The target is a DUF3598 domain-containing protein from Gammaproteobacteria. Its site consists mainly of a strand available for backbone pairing and nearby loops, one of them acidic.

Target sequence: MKNPLQQLMPEILQHKGVWRGTYRHIDIEGNIIDEHNSQVECIFPESGPVVYTQRNKFSWPCGRIYEVEFDGVIREQKIFWDTPTFSGFGWQASPHIFLLELERKDEPGAWFYESIVMGDSGTNRARTWHWFKNGKCFKRTLCDENLVVT

Starting minibinder, 66 residues: RRLTLRELFDLAKAGDPEAARELFARFRNGEFDFDDLSDEQRDDFFDFEDEMNKNGSYRIRIYEER

Folding the sequences together gives this model.
Amino acid sequence: MKNPLQQLMPEILQHKGVWRGTYRHIDIEGNIIDEHNSQVECIFPESGPVVYTQRNKFSWPCGRIYEVEFDGVIREQKIFWDTPTFSGFGWQASPHIFLLELERKDEPGAWFYESIVMGDSGTNRARTWHWFKNGKCFKRTLCDENLVVT
Amino acid sequence: RRLTLRELFDLAKAGDPEAARELFARFRNGEFDFDDLSDEQRDDFFDFEDEMNKNGSYRIRIYEER
């Protein structure tokens, strides 16, 4: 594989594939304020300046669907994203922990930190967000995902 | 101050990309549904989506299954 992530952060390649789970968005009082299904595909191109592509499909019980595809590149020894709706960095903090810090361009002043913790089997991962606006955490998001095995 | 949906649609139609991004975020967050929009607003919403997707690898698609 010619993807430079193999040398920079080889453990991230365990995320390759399609992951399914349910997002739970939680306010500061501990209430679930939104809940939806998630399908996330993680793709590591063979070569290019693009080192990472992600495809998300979120679906709500009411029928609302939100799909997005976006690319990441290497900058400053991390994965860098700069899209019309968000920007930020992600890095491998330890063999099982990937961290990222993103700013939402479509919700001005909103940031989040996310941890992605890979399970020992490599077939499940736990994702946790803390959302900030105006210097204060205003919600959290939890998503437990399983790898789709065909 | 938070703009109204009408103000956002007017700005996005005039070419303001930040207004279009905010419309998509409000829809994603459940602040309105397509049933709340006029036929013209629905057509404009999808035109804004096409414009955001133009000339790039970044791609969004926002819809409802009926």

The binder's strand pairs with target residues G63 to E69, while its second helix faces target Y66, D106 and E107. All structures and binding outcomes here are computed rather than measured. Every substitution is made in the binder, on the running best.

## Round 1

Q: If the binder carried E22Q, would its binding get stronger?

A: Yes, it is predicted to get much stronger. On the second helix, E22 only grazes target D106, whereas Q22 rests against target P108. Removing a negative charge beside an acidic loop probably relieves repulsion. E22Q is carried forward.

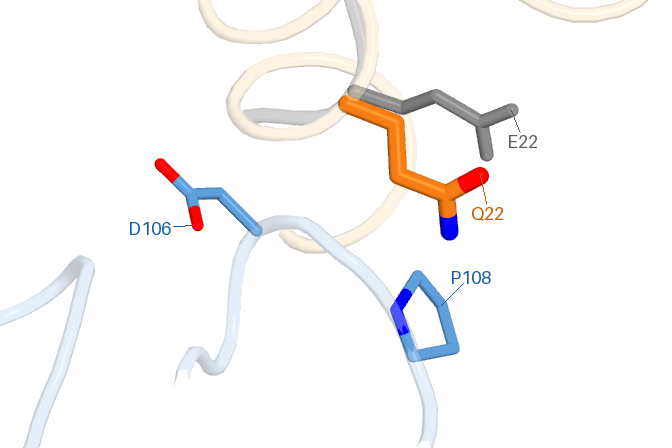
E22Q near target D106 and P108, with the old side chain gray, the new one orange and target residues blue. Here and below, any dashes link polar atoms that lie close in one sampled model; the text counts only contacts that most of the models share.

## Round 2

Q: Would R59K likely compromise the binder's hold?

A: Unlikely; the predicted hold stays about the same. Either residue pairs with target E69 through the backbone, which may explain why this strand position tolerates the swap. Binder F27 loses its backbone hydrogen bond to target R64. The running best stands.

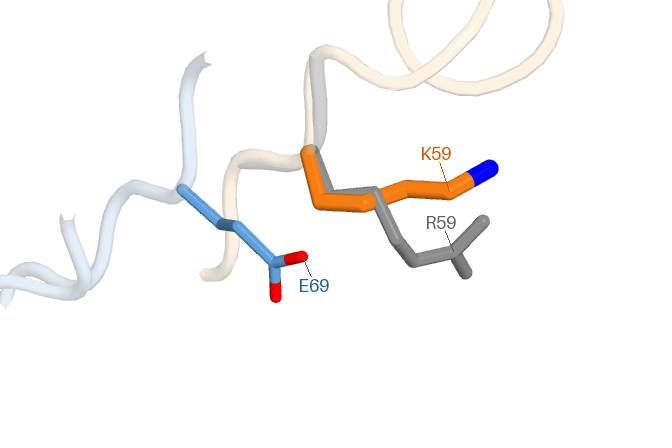
R59K beside target E69.

## Round 3

Q: Do A25K and E64I together favour binding or disfavour it?

A: They strongly disfavour it in the prediction. On the helix, K25 adds bonds to target D106 and E107, and on the strand, I64 settles against target G63 and R64. However, binder R28 and N29 lose their bonds to E107, and Q22 leaves target P108. Lysine may displace better partners, though neither substitution is tested alone.

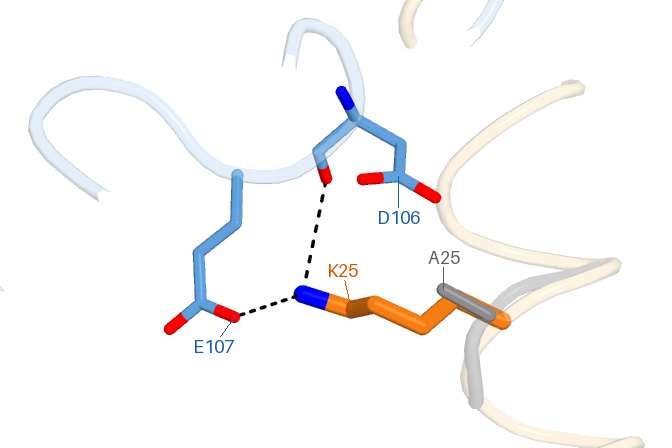
A25K beside target D106 and E107.

## Round 4

Q: True or false: F27V would cost the binder some of its binding.

A: True, much of the predicted binding is lost. F27, on the second helix, lies against target R64, and the valine variant cannot be placed reliably. A small, branched side chain may fill this space poorly and suit the helix less well.

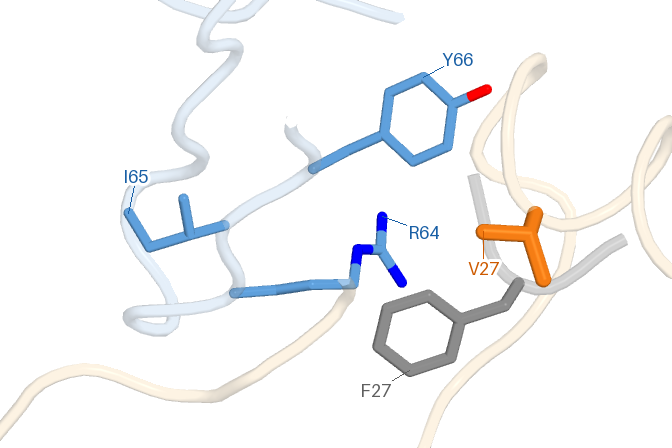
F27V with target R64, I65 and Y66.

## Round 5

Q: Does the variant with Y63H and E64M bind more tightly or more loosely than the running best?

A: Neither; it is predicted to bind about as well, and is not kept. On the strand, H63 retains target I65 but loses tyrosine's contacts with target E67, while M64 adds packing against target G63 and R64. Loss and gain may cancel.

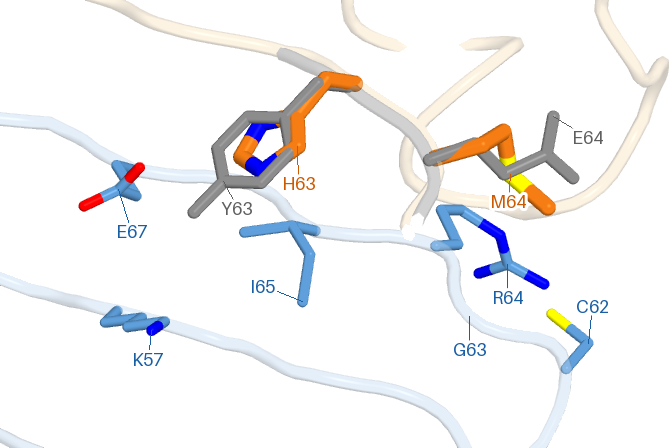
Y63H and E64M with target G63, R64, I65 and E67.

## Round 6

Q: Assume F27M and R66Y are introduced. Is binding predicted to drop?

A: Yes, it is predicted to drop sharply, and no dependable complex emerges. The binder's terminal R66 only brushes target C62 beforehand. Given round 4, losing the F27 ring beside target R64 is the likelier cause, but R66Y may contribute.

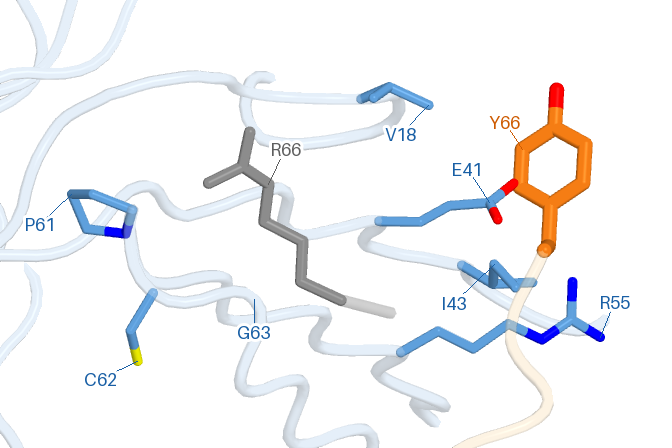
R66Y, laid onto the earlier design's pose, near target P61, C62 and G63.

## Round 7

Q: If the binder carried I60E, would its binding get stronger?

A: No, it is predicted to weaken greatly instead. I60 reaches from the binder's strand onto target Y66, and with glutamate the binding arrangement becomes uncertain. Putting a charge into a hydrophobic contact is probably costly, since the charge must shed water.

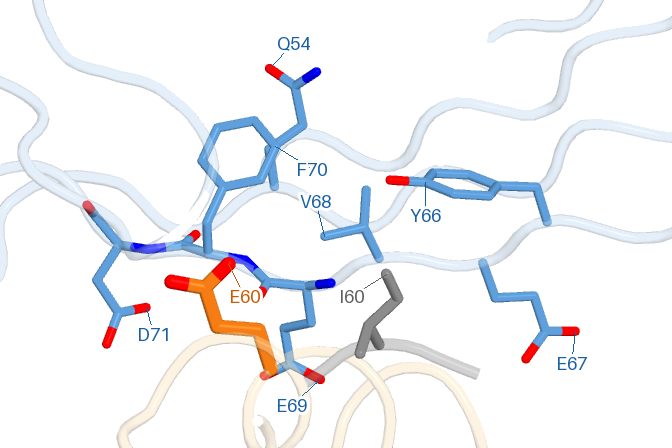
I60E, laid onto the earlier design's pose, near target Y66 and V68.

## Round 8

Q: Would S57K likely compromise the binder's hold?

A: Unlikely; the modelled hold hardly changes. S57, in a binder loop, hydrogen-bonds to target D71, whereas lysine merely skims that area. The bond appears dispensable, but the running best keeps serine.

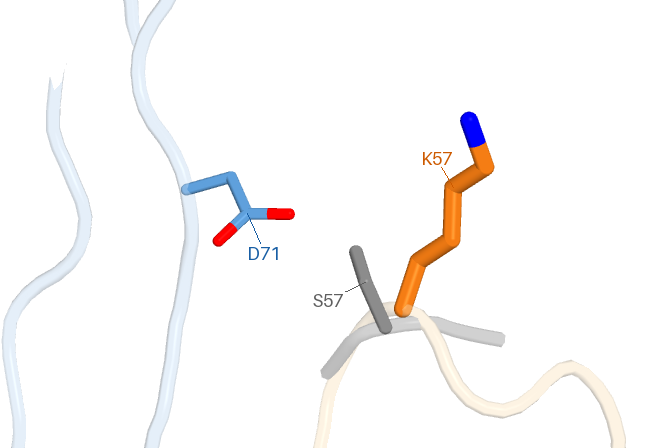
S57K beside target D71.

## Round 9

Q: Does Y63F favour binding or disfavour it?

A: It disfavours predicted binding. Phenylalanine keeps the backbone pairing and packing with target I65 but lacks tyrosine's hydroxyl, and both the hydrogen bond and the packing with target E67 disappear. That plausibly explains the drop; in round 5, E64M or histidine's polarity may offset the same loss.

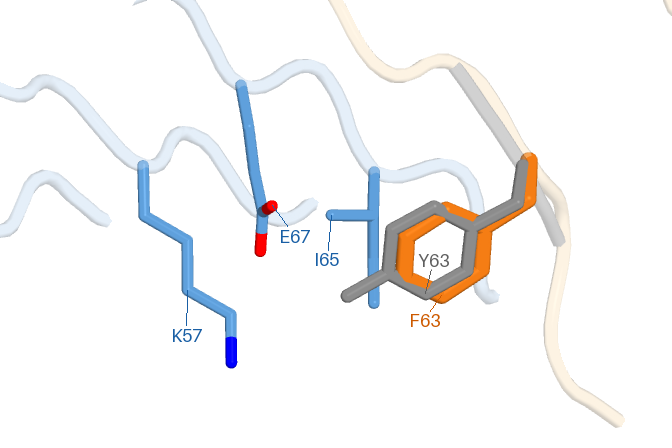
Y63F with target K57, I65 and E67.

## Round 10

Q: True or false: I60E with R66N would cost the binder some of its binding.

A: True, the computed loss is large, and the binder finds no convincing placement. I60E alone does likewise, so replacing the hydrophobic partner of target Y66 is probably explanation enough. The effect of R66N, near target C62, remains unknown.

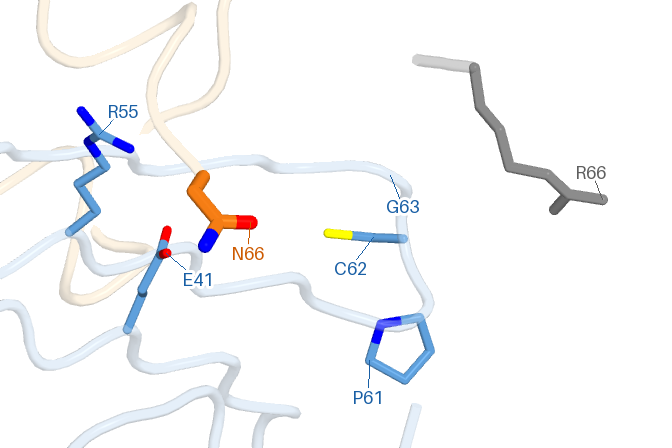
R66N, laid onto the earlier design's pose, near target P61, C62 and G63.

## Round 11

Q: Could you tell me whether the variant with F24L and E65K binds more tightly or more loosely than the running best?

A: Far more loosely, by prediction. In the final loop, K65 keeps glutamate's contacts with target G63 and I65. On the helix, L24 gives up phenylalanine's faint contact with target Y66, which also loses its hydrogen bond from binder R28 and packing from binder I60. Although other contacts form, F24 may be needed to support these neighbours; the charge reversal could matter too.

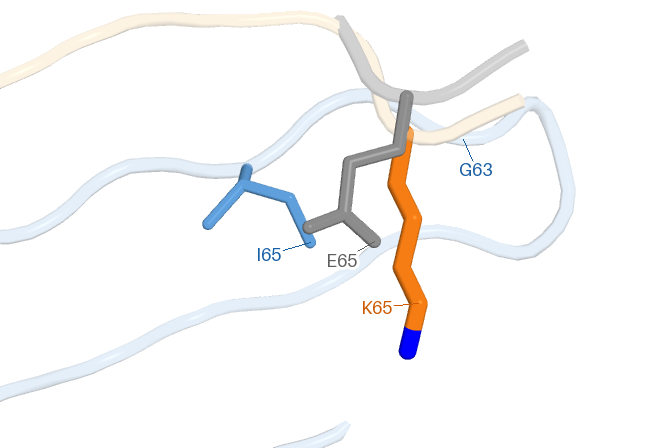
E65K beside target G63 and I65.

## Round 12

Q: Assume Y63W is introduced. Is binding predicted to drop?

A: Yes, it is predicted to drop steeply. Tryptophan keeps target I65 but loses target E67. The binder also shifts, and its E65 comes away from I65, suggesting that the larger ring fits poorly here.

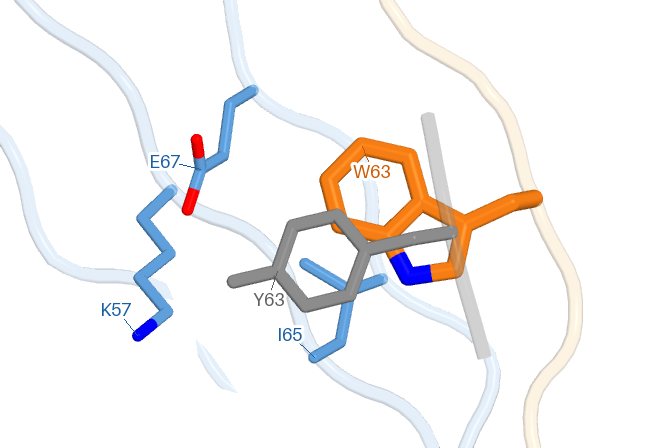
Y63W with target K57, I65 and E67.

## Round 13

Q: If the binder carried R28Q, would its binding get stronger?

A: No, it is expected to become much weaker. From the second helix, R28 lies against and hydrogen-bonds to target Y66, and forms salt bridges with target D106 and E107. The glutamine variant yields no trustworthy complex, probably because it lacks arginine's charge and reach.

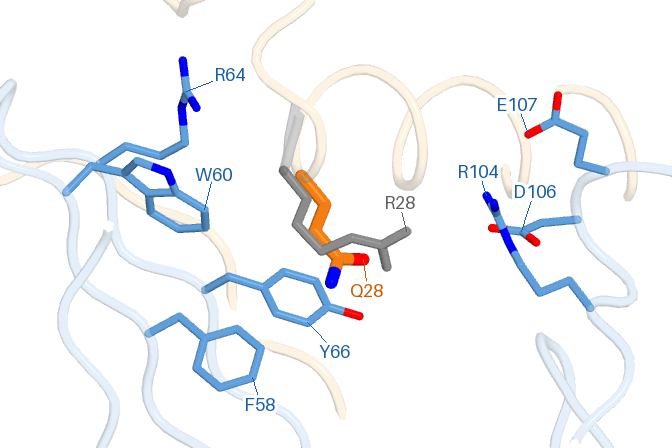
R28Q with target Y66, R104, D106 and E107.

## Round 14

Q: Would R59N with Y63F likely compromise the binder's hold?

A: Yes, the predicted hold suffers badly. Both strand positions keep their backbone pairing, but F63 has no hydrogen bond to target E67. Farther away, binder Q22 loses target P108, and binder R28 and N29 lose their bonds to target E107. The drop exceeds that of Y63F alone, so asparagine, a poor strand former, may add to it.

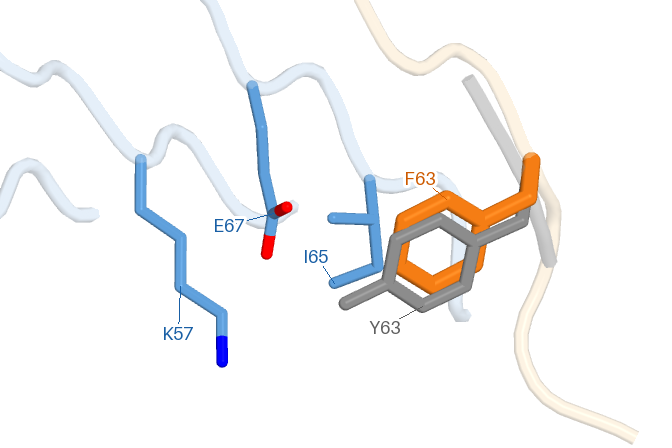
Y63F near target K57, I65 and E67.

## Round 15

Q: Does Q22Y favour binding or disfavour it?

A: Neither, it seems from the prediction. Tyrosine keeps the contact with target P108 and adds one with target D106. This fits the idea that losing the negative charge matters more here than extra packing. Q22 stays.

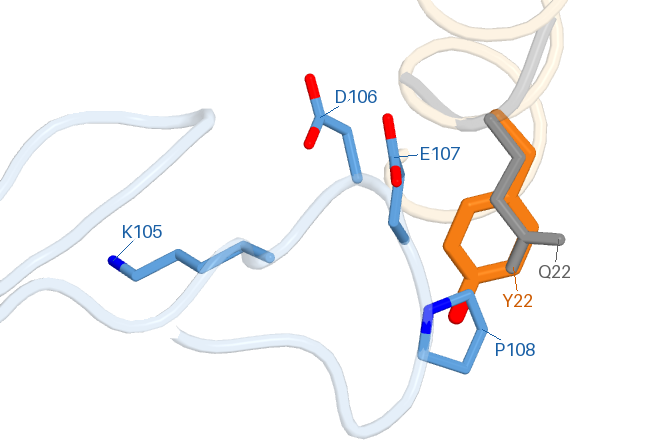
Q22Y beside target D106 and P108.

## Round 16

Q: True or false: Y58E with Y63F would cost the binder some of its binding.

A: True, modelled binding falls a long way. The binder's loop residue Y58 covers target V68, F70, T83, P84 and T85. Glutamate adds hydrogen bonds to the threonines but loses F70, bringing charge to a largely nonpolar patch. That probably compounds the cost already seen for Y63F.

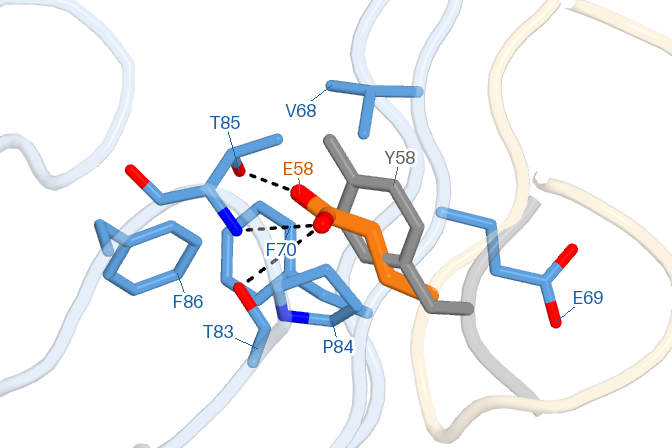
Y58E with target V68, F70, T83, P84 and T85.

## Round 17

Q: Does the variant with R21A and E65V bind more tightly or more loosely than the running best?

A: More tightly, by prediction, and both substitutions are kept. On the helix, A21 still touches target D106 but gives up arginine's contacts with target P84 and K105. V65 preserves the contacts with target G63 and I65, while binder Q22 gains target D106 and binder M52 gains target T85. Valine may suit the nonpolar I65 better than glutamate does, but neither substitution can be credited alone.

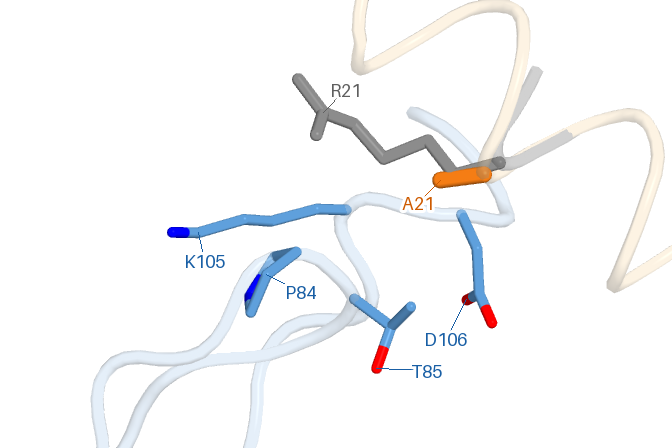
R21A with target P84, T85, K105 and D106.

## What this target wants

The best design overall carries R21A, E22Q and E65V, and is predicted to bind far better than the start.

Final sequence: RRLTLRELFDLAKAGDPEAAAQLFARFRNGEFDFDDLSDEQRDDFFDFEDEMNKNGSYRIRIYEVR

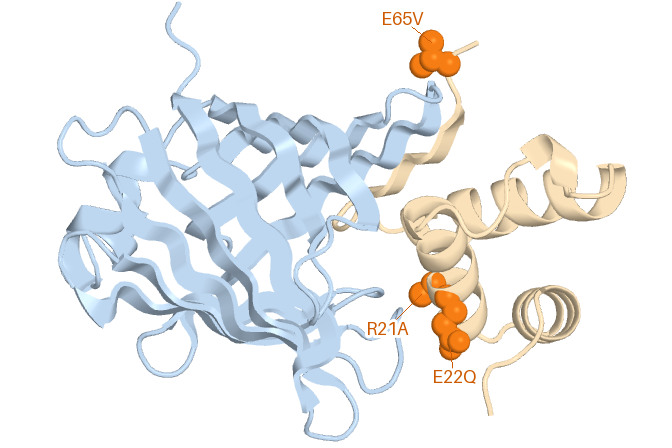
The final complex, with the target pale blue, the binder pale orange and side chains that differ from the start as orange spheres.

The predictions favour a binder whose backbone at positions 59, 61, 63 and 65 pairs with target E69, E67, I65 and G63. Along this stretch they favour tyrosine at binder position 58 on the patch around target F70, hydrophobic residues at 60 and 62 against target Y66, and tyrosine at 63 to reach target E67.

On the binder's helix, they favour phenylalanine at 27 against target R64, arginine at 28 linking target Y66 to the acidic loop, and an uncharged residue at 22. Alanine at 21 and valine at 65 are supported only as a pair, while positions 57 and 59 tolerate lysine.

The predictions argue against negative charge at binder positions 22, 60 and probably 58, against replacing F27 or R28, and against phenylalanine or tryptophan at 63. A25K, F24L and R59N also deserve caution, though each is seen only alongside another substitution.